# Fitting an antibody Fv to a PqqD family protein

The target is a PqqD family protein from Methylomarinovum, and its sequence here may represent just one domain. The binding site spans a set of strands, their adjoining loops and one face of a helix. The binder is an antibody Fv, made of heavy-chain (HC) and light-chain (LC) variable domains.

Target sequence: MNRQQRYHIPDYVLFQQLENETVLLNLEDGYYYGLDDLGTRIWQMLKQGDSLGECLEWILENYEVSPEQAEKDLEALIRHMTEKGLIEPAGS

Starting design: VH: QVKLVESGGGVVQPGRSLRLSCEASGFTYNDNPMHWVRQAPGKGLEWVAVITFVGEKKYYADSVKGRFTISRDNSKNTVFMQMDSLRAEDTAVYYCHRIDYYLGRTFYYWGQGTLVTVSS VL: DIQMTQSPSTLSASVGDRVTITCRASQSIIDDLAWYQQKAGKAPKLLIYKGSSLESGVPSRFSGSGSETDFTLTISSLQPDDVATYYCQQHRSPSLTFGQGTKVEIK

In silico complex, binder last:
């Protein structure tokens, strides 16, 4: 994991609160992508310009999880969002 | 409970028309893309059409372009497929099908299907 | 459209055999691939999503592997209940496409 990596949000991705759910709307593919509490927080951190290292530190401070599991879970989430065009790597 | 229910199938002669409906219920958001997929007797699954969210993008398989029209009535949570100029090769079970991305998970939904038979 | 080439079209094996089914996409679909089992008269049943993730309630003898263009469904020890037709589905593009299907039979 590159802990210095930052991401930007494509203009076609919108954040919405729908009743009891937080979702991202990708206007290019027409899908809503539902987020859990962790996904919502990480998304908001990435949108603010936080690095993966900062996201990982937040997870470790707020969840009872090993550093190895937290890194694995964060990597999976970032991979998922990137593959769906919900985030893009920013230049570092 | 989420559910997709197709209706409108039946037996018709070649060249005639049918309108299929797919009613969705129990979904948190109704505006995700909805697909039609068909399966001719003894054959594989064939994608037919999709209608996307409010951008109103519609895509069709080459085998049905110009003959089938997909549409949506969000007030009824229903997707339609108008099938004109039906041919014997359109004989199939027609499923509505939806994919939802939620909580880092992908969900796949299918209706039970409605049978369309085109024969003279 | 993204074409999915599935093989073999039919497969006959003994109970307990390891069975593999492959799908190849005409272009990268990353991991937007599902595997379905279909028994006669029923809608497809999801087995594997995201190329390799096992659906809840599906026996652990089923597994998926691969990414990008080449994907494999494996049944580690074929059982009588596994007699069915299997399909891969890509959902990377708005126009979904399916493999041609693999009919699995027991000798």
């Amino acid at each position: 994991m590159n802990r210095q990596q930052r991401y930007h949000i494509p203009d076609y991705v919108l954040f919405q609160q729908l009743e009891n759910e937080t979702v991202l709307l990708n206007l290019e593919d027409g899908y809503y992508y539902g987020l859990d509490d962790l996904g919502t927080r990480i998304w908001q951190m990435l949108k603010q310009g936080d690095s993966l290292g900062e996201c990982l530190e937040w997870i470790l401070e707020n969840y009872e999880v090993s550093p190895e599991q937290a890194e694995k879970d964060l990597e999976a989430l970032i991979r998922h969002m990137t593959e769906k065009g919900l985030i893009e790597p920013a230049g570092s | 409970q989420v559910k997709l229910v197709e209706s409108g199938g039946g037996v018709v002669q070649p060249g005639r028309s049918l309108r299929l409906s797919c009613e969705a219920s129990g979904f948190t958001y109704n505006d995700n893309p909805m697909h039609w997929v068909r399966q001719a007797p003894g054959k594989g699954l064939e994608w037919v059409a999709v209608i996307t969210f409010v951008g109103e993008k519609k895509y069709y398989a080459d085998s049905v372009k110009g003959r089938f029209t997909i549409s949506r009535d969000n007030s009824k949570n229903t997707v339609f497929m108008q099938m004109d100029s039906l041919r014997a090769e359109d004989t199939a079970v027609y499923y509505c099908h939806r994919i939802d991305y939620y909580l880092g998970r992908t969900f796949y939904y299918w209706g039970q299907g409605t049978l369309v038979t085109v024969s003279s | 459209d993204i074409q999915m080439t599935q093989s073999p079209s039919t497969l006959s094996a003994s109970v307990g055999d390891r069975v593999t089914i492959t799908c190849r996409a005409s272009q990268s679909i990353i991991d937007d691939l599902a595997w379905y089992q279909q028994k006669a008269g029923k809608a497809p049943k999801l087995l594997i999503y995201k190329g390799s993730s096992l659906e809840s309630g599906v026996p652990s003898r089923f597994s998926g592997s691969g990414s990008e263009t080449d994907f494999t469904l494996t049944i580690s020890s074929l059982q009588p209940d596994d007699v069915a037709t299997y399909y891969c589905q890509q959902h990377r593009s708005p126009s979904l496409t399916f493999g041609q299907g693999t009919k699995v039979e027991i000798k």

All structures and binding effects described here are computed rather than measured. Numbering is sequential along each chain, and residues without an HC or LC label belong to the target. Each step is compared with the baseline, the best design up to that point.

## Step 1: HC Y101H, HC Y102R and LC K50Y

In CDR-H3, HC Tyr101 lies against Tyr31, Tyr33 and Lys84 and pairs its backbone with Gly34. HC Tyr102 hydrogen-bonds to Glu21 and touches Gly34, while LC Lys50 grazes His80.

Predicted affinity falls, and no reliable binding mode emerges. Replacing both tyrosines may remove too much aromatic packing, though the three effects cannot be separated.

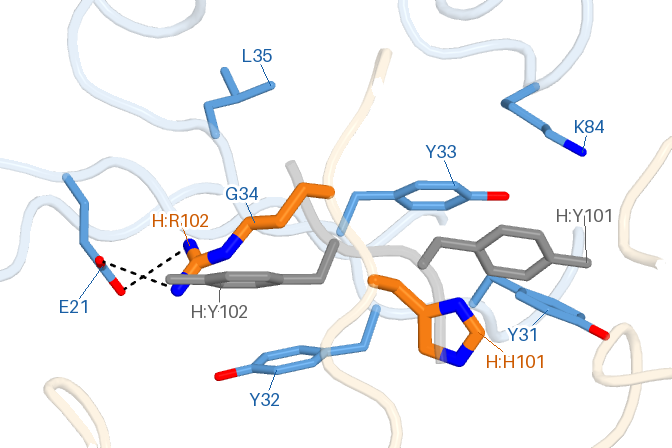
HC Y101H and Y102R near Glu21, Tyr31, Tyr33, Gly34 and Lys84, with old side chains gray, new ones orange and target residues blue. Throughout, dashed lines are the polar contacts of just the one model drawn; the description keeps to bonds found in a majority of the models.

## Step 2: HC T52I and HC G55K

Neither HC Thr52 nor HC Gly55, both in CDR-H2, touches the target consistently.

Computed binding goes up sharply, and the pair enters the baseline. HC Lys55 lies along Glu28, Asp29 and Gly30 and hydrogen-bonds to the Glu28 backbone. HC Ile52 brushes Asp29 and Gly30, and HC Asp31 now meets Tyr32. A long, positive side chain plausibly suits this acidic loop, but neither substitution is tested alone.

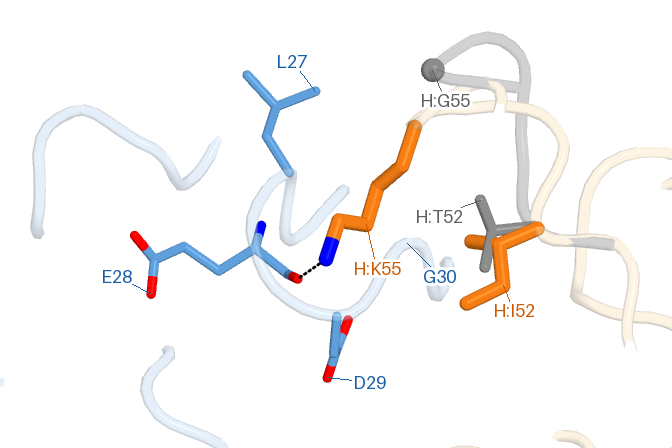
HC G55K and T52I beside Glu28, Asp29 and Gly30.

## Step 3: HC G104L

HC Gly104, in CDR-H3, has no side chain and makes only glancing contact with His80.

The substitution is predicted to stabilize the complex greatly and is kept. HC Leu104 rests on Ala76 and His80, probably burying helix surface that glycine leaves uncovered. Nearby, the HC Leu103 backbone gains a hydrogen bond to His80, and HC Tyr102 reaches Asp36.

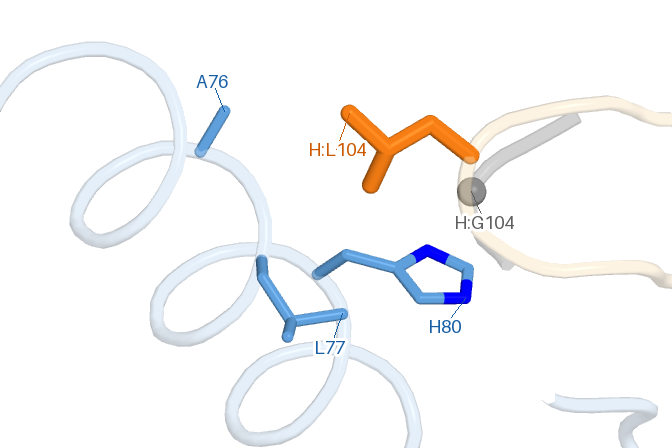
HC G104L facing Ala76, Leu77 and His80.

## Step 4: HC N32L and HC Y102N

HC Asn32, in CDR-H1, hydrogen-bonds to the Tyr32 backbone. HC Tyr102 covers Glu21, Gly34, Leu35 and Asp36.

Predicted affinity falls steeply, and the Fv cannot be placed with confidence. Leucine's side chain cannot hydrogen-bond, and asparagine offers far less surface than tyrosine, so either loss could be responsible.

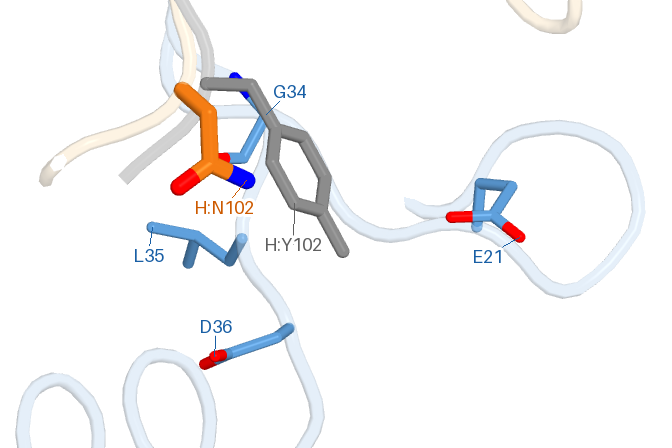
HC Y102N near Glu21, Gly34, Leu35 and Asp36.

## Step 5: HC V54L, HC Y102F and LC D31N

HC Val54, in CDR-H2, contacts Leu25 and Tyr32. HC Tyr102 spans Glu21 and Gly34 to Asp36, and LC Asp31, in CDR-L1, sits near the like-charged Glu83.

The variant underperforms in silico. LC Asn31 now hydrogen-bonds to Glu83, as LC Lys50 does to His80. However, HC Leu54 shifts to Leu27 and Gly30, and HC Phe102 loses Glu21. The altered packing may outweigh the relief of charge repulsion.

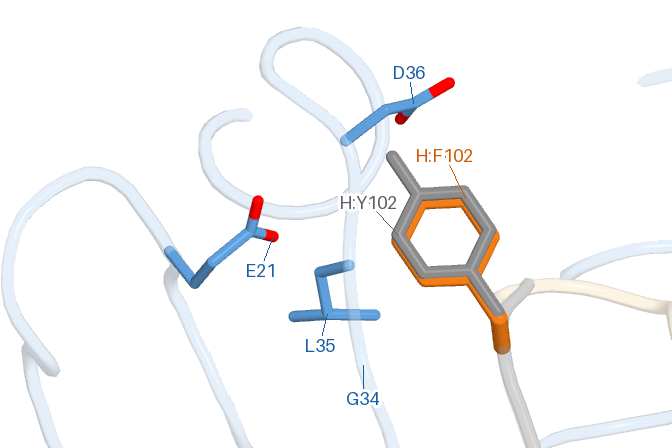
HC Y102F beside Glu21, Gly34, Leu35 and Asp36.

## Step 6: HC P33T

HC Pro33, in CDR-H1, sits against Gly30 and Tyr31.

This single change is predicted to destabilize the complex severely, leaving no dependable model of it. Proline probably supplies both a nonpolar contact and a rigid backbone that positions the neighboring HC Asn32.

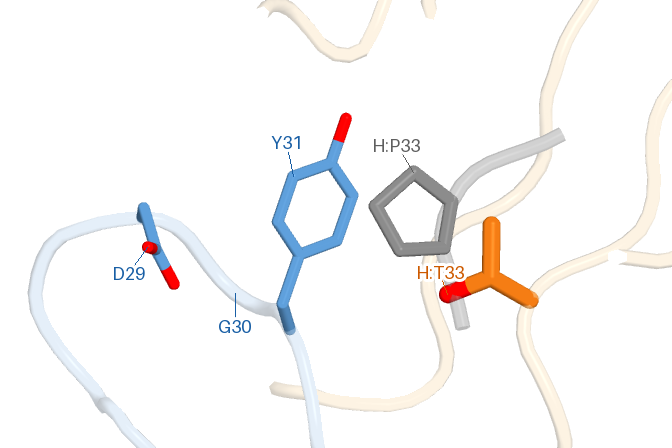
HC P33T near Asp29, Gly30 and Tyr31.

## Step 7: HC I52H

HC Ile52 touches Asp29 and Gly30 only lightly.

Computed binding goes down. HC His52 just reaches Asp29, and so small a change in contacts does not explain the result.

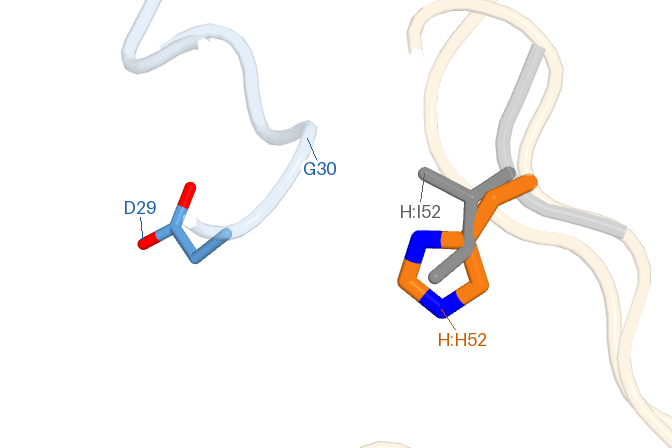
HC I52H beside Asp29 and Gly30.

## Step 8: HC D31W, HC Y101V and LC D31N

HC Asp31 leans on Tyr32, and LC Asp31 lies near Glu83. HC Tyr101 contacts Tyr31, Tyr33 and Gly34 and, in this baseline, hydrogen-bonds to Lys84.

The design underperforms badly in silico, with no trustworthy pose. Valine may be too short to replace the ring, or tryptophan may crowd Tyr32.

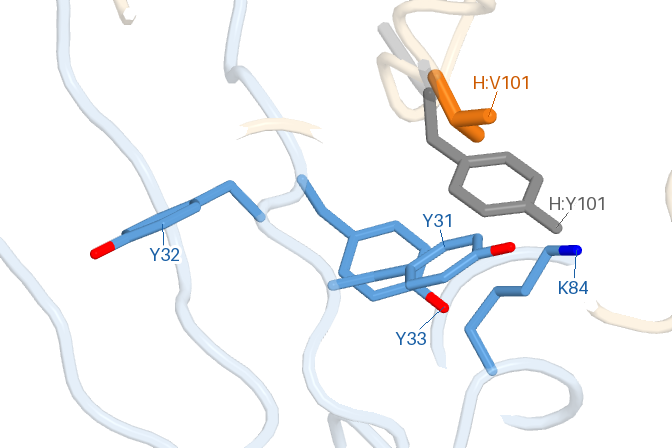
HC Y101V facing Tyr31, Tyr33 and Lys84.

## Step 9: HC T28H and HC N32L

Within CDR-H1, HC Thr28 touches Glu21, and HC Asn32 bonds to the Tyr32 backbone.

Predicted affinity again falls far, and the binding geometry is uncertain. The substitution shared with step 4 casts suspicion on HC N32L, although the histidine may contribute.

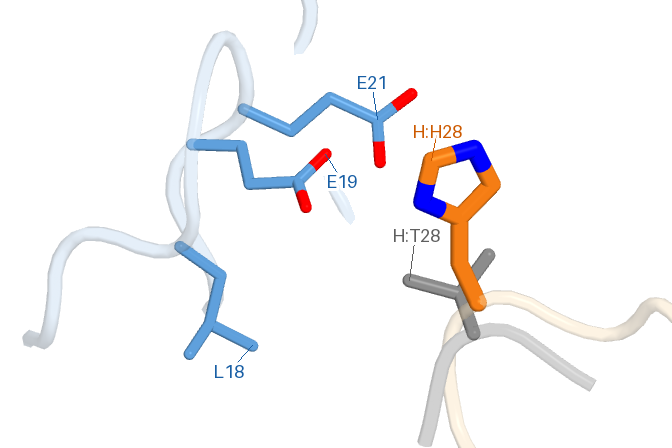
HC T28H near Leu18, Glu19 and Glu21.

## Step 10: HC L104I

HC Leu104 covers Ala76 and His80 on the helix.

Computed binding is essentially unchanged, so leucine stays. HC Ile104 touches the same residues, suggesting that hydrophobic bulk matters more here than the position of the branch.

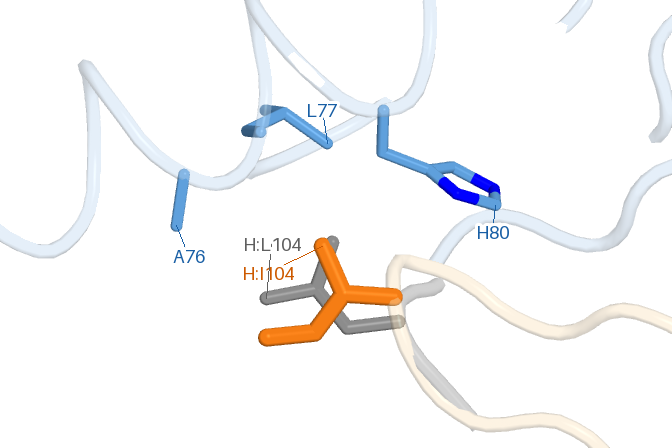
HC L104I against Ala76, Leu77 and His80.

## Step 11: HC Y29F, HC K55R and HC Y102F

HC Tyr29, in CDR-H1, contacts Leu18, Val23 and Tyr32. HC Lys55 bonds to the Glu28 backbone, and HC Tyr102 spans Glu21 and Gly34 to Asp36.

Together, these conservative changes are predicted to destabilize the complex. HC Phe29 trades Leu18 for Gly34, HC Arg55 stays on the loop without the hydrogen bond, and HC Phe102 retains only Gly34. Preserving charge and aromaticity appears insufficient when the fit changes.

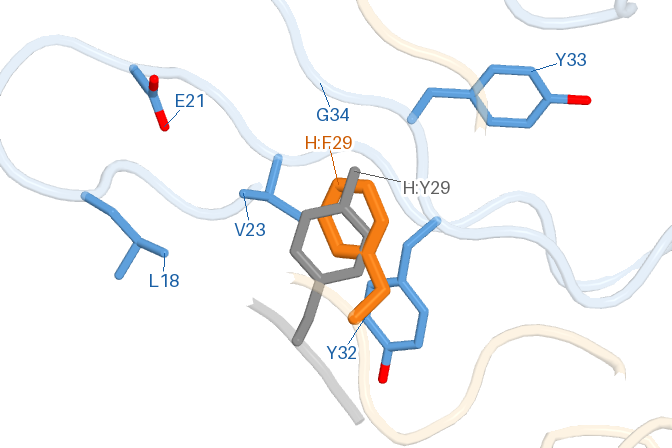
HC Y29F near Leu18, Val23, Tyr32 and Gly34.

## Step 12: HC L103P

HC Leu103 rests on Leu35 and Asp36, and its backbone hydrogen-bonds to Gly34 and His80.

Predicted affinity holds about level, and the baseline stands. HC Pro103, which lacks a backbone NH, makes neither bond but nestles against Leu35, Leu77 and His80. This packing, with a regained bond from HC Tyr102 to Glu21, may offset the losses.

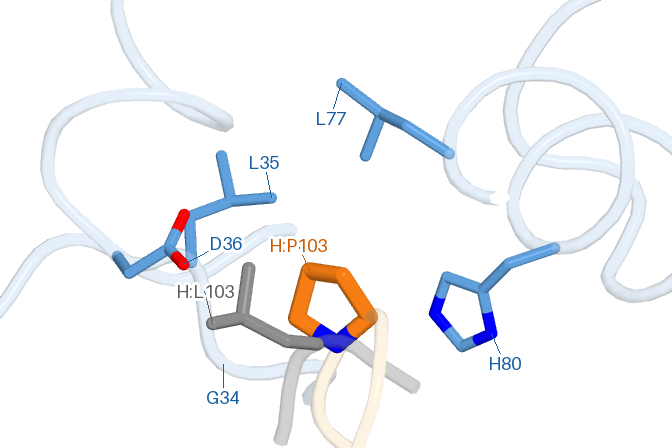
HC L103P among Gly34, Leu35, Leu77 and His80.

## Step 13: LC R92K

LC Arg92, in CDR-L3, hydrogen-bonds to the Glu83 backbone but lies near the positive Lys84.

The variant performs comparably in silico and is not adopted. LC Lys92 only skims Glu83, so the lost bond and the relieved repulsion may roughly cancel.

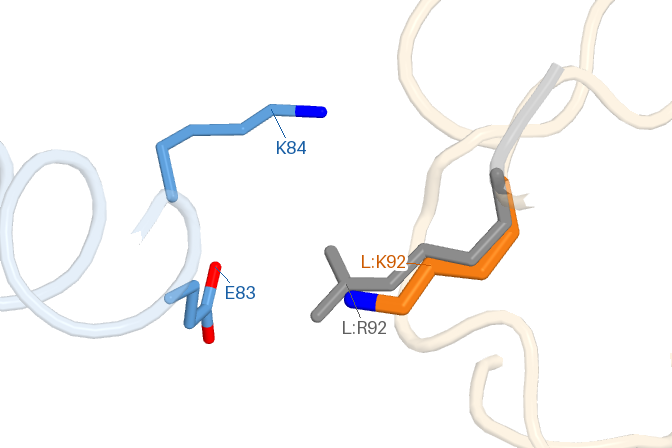
LC R92K beside Glu83 and Lys84.

## Step 14: HC N32L and HC I99A

HC Asn32 holds the Tyr32 backbone, while HC Ile99, in CDR-H3, grazes Tyr31.

Computed binding goes down heavily, and no convincing pose forms. HC N32L has now accompanied large losses with three different partners. This suggests that the asparagine's hydrogen bond matters, though the substitution is not isolated.

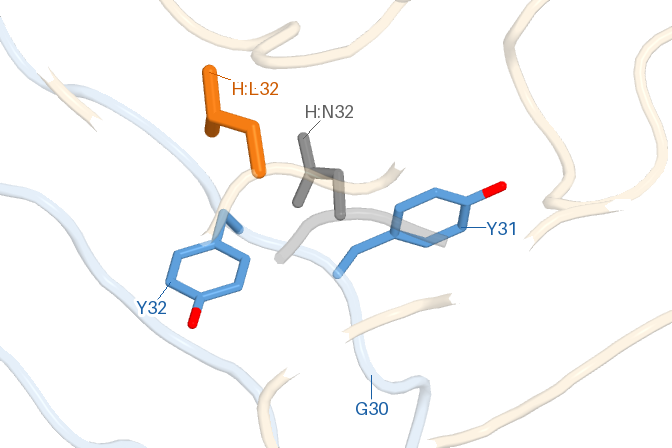
HC N32L near Gly30, Tyr31 and Tyr32.

## Step 15: HC I52L, HC V54L and HC L104T

HC Ile52 brushes Asp29 and Gly30, HC Val54 contacts Leu25 and Tyr32, and HC Leu104 covers Ala76 and His80.

Predicted affinity falls markedly, leaving the Fv's placement unresolved. The smaller, polar threonine may cover the helix poorly, and the leucines may disturb the fit of CDR-H2.

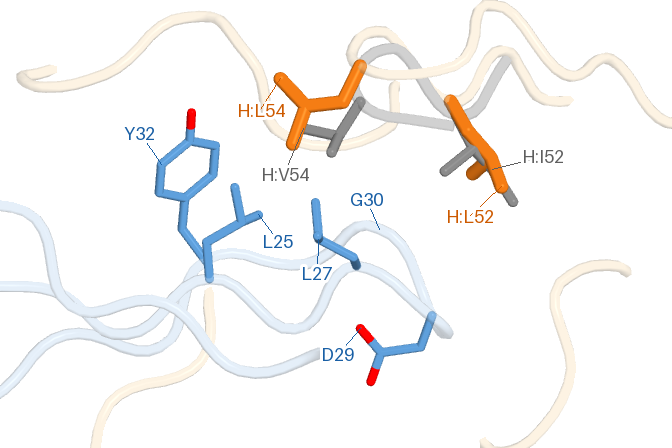
HC V54L and I52L near Leu25, Asp29, Gly30 and Tyr32.

## Step 16: HC L103G, LC I30Y and LC P94N

HC Leu103 touches Leu35 and Asp36 and bonds through its backbone to Gly34 and His80. LC Ile30 contacts Glu83, whereas LC Pro94 has no lasting target contact.

The combination outperforms the baseline in silico and replaces it. HC Gly103 gives up the side-chain packing but keeps both hydrogen bonds. LC Tyr30 lies on Glu83, and LC Asn94 remains clear of the target. Glycine may ease the loop's fit, or tyrosine may cover Glu83 better, but the contacts do not settle the cause.

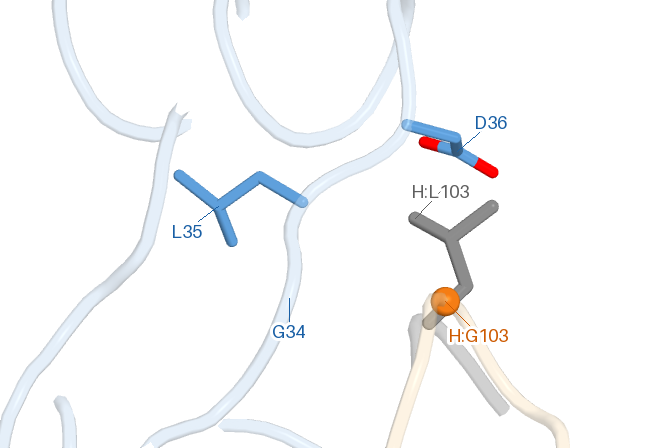
HC L103G beside Gly34, Leu35 and Asp36.

## Step 17: HC Y101F

HC Tyr101 lies against Tyr31, Tyr33 and Lys84, with hydrogen bonds to Lys84 and the Gly34 backbone.

Computed binding hardly moves, and tyrosine is retained. HC Phe101 preserves the packing and backbone pairing but loses the bond to Lys84. The ring therefore seems more important than its hydroxyl.

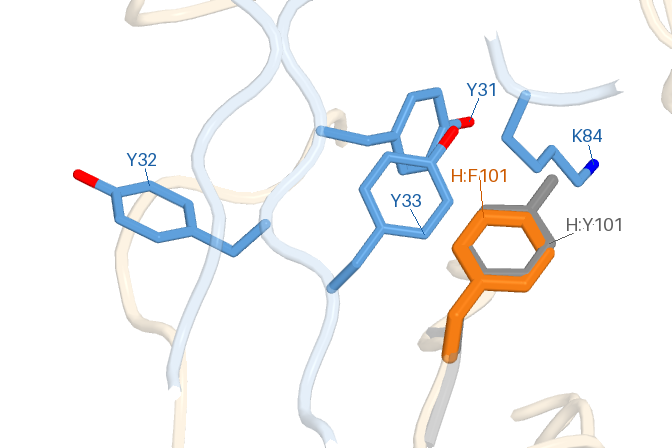
HC Y101F against Tyr31, Tyr33 and Lys84.

## What the target asks of a binder

The best design comes from step 16 and carries HC T52I, G55K, L103G and G104L with LC I30Y and P94N. Its interface is modelled with confidence, and its predicted affinity is far above that of the start.

Final design: VH: QVKLVESGGGVVQPGRSLRLSCEASGFTYNDNPMHWVRQAPGKGLEWVAVIIFVKEKKYYADSVKGRFTISRDNSKNTVFMQMDSLRAEDTAVYYCHRIDYYGLRTFYYWGQGTLVTVSS VL: DIQMTQSPSTLSASVGDRVTITCRASQSIYDDLAWYQQKAGKAPKLLIYKGSSLESGVPSRFSGSGSETDFTLTISSLQPDDVATYYCQQHRSNSLTFGQGTKVEIK

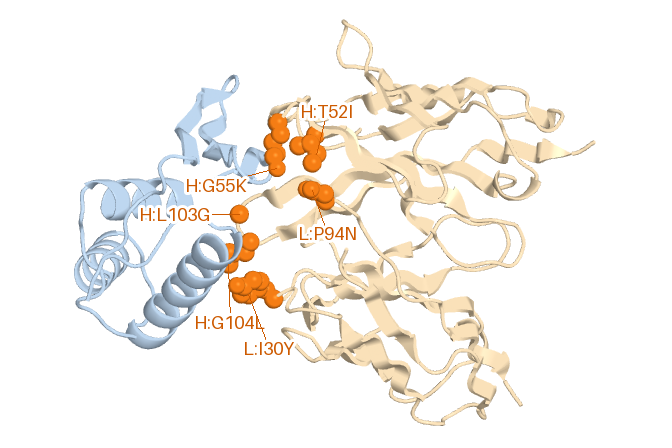
The final complex, with the target pale blue, the binder pale orange and side chains that differ from the start as orange spheres.

Along the strands, the predictions favor an aromatic ring at HC 101, proline at HC 33 and asparagine at HC 32, with CDR-H3 pairing its backbone to Gly34. Tyrosines at HC 29 and 102 and valine at HC 54 are worth keeping, although their replacements are tested only in combination.

At the acidic loop, the favored pair is HC Lys55 with HC Ile52. The helix prefers leucine or isoleucine at HC 104, while HC 103 accepts glycine, leucine or proline. At the helix end, LC Tyr30 covers Glu83 and LC Asp32 forms a salt bridge with Lys84.

The predictions argue against threonine at HC 33 and histidine at HC 52. More tentatively, they discourage leucine at HC 32 or 54, small or polar replacements for the CDR-H3 tyrosines, and loss of hydrophobic bulk at HC 104.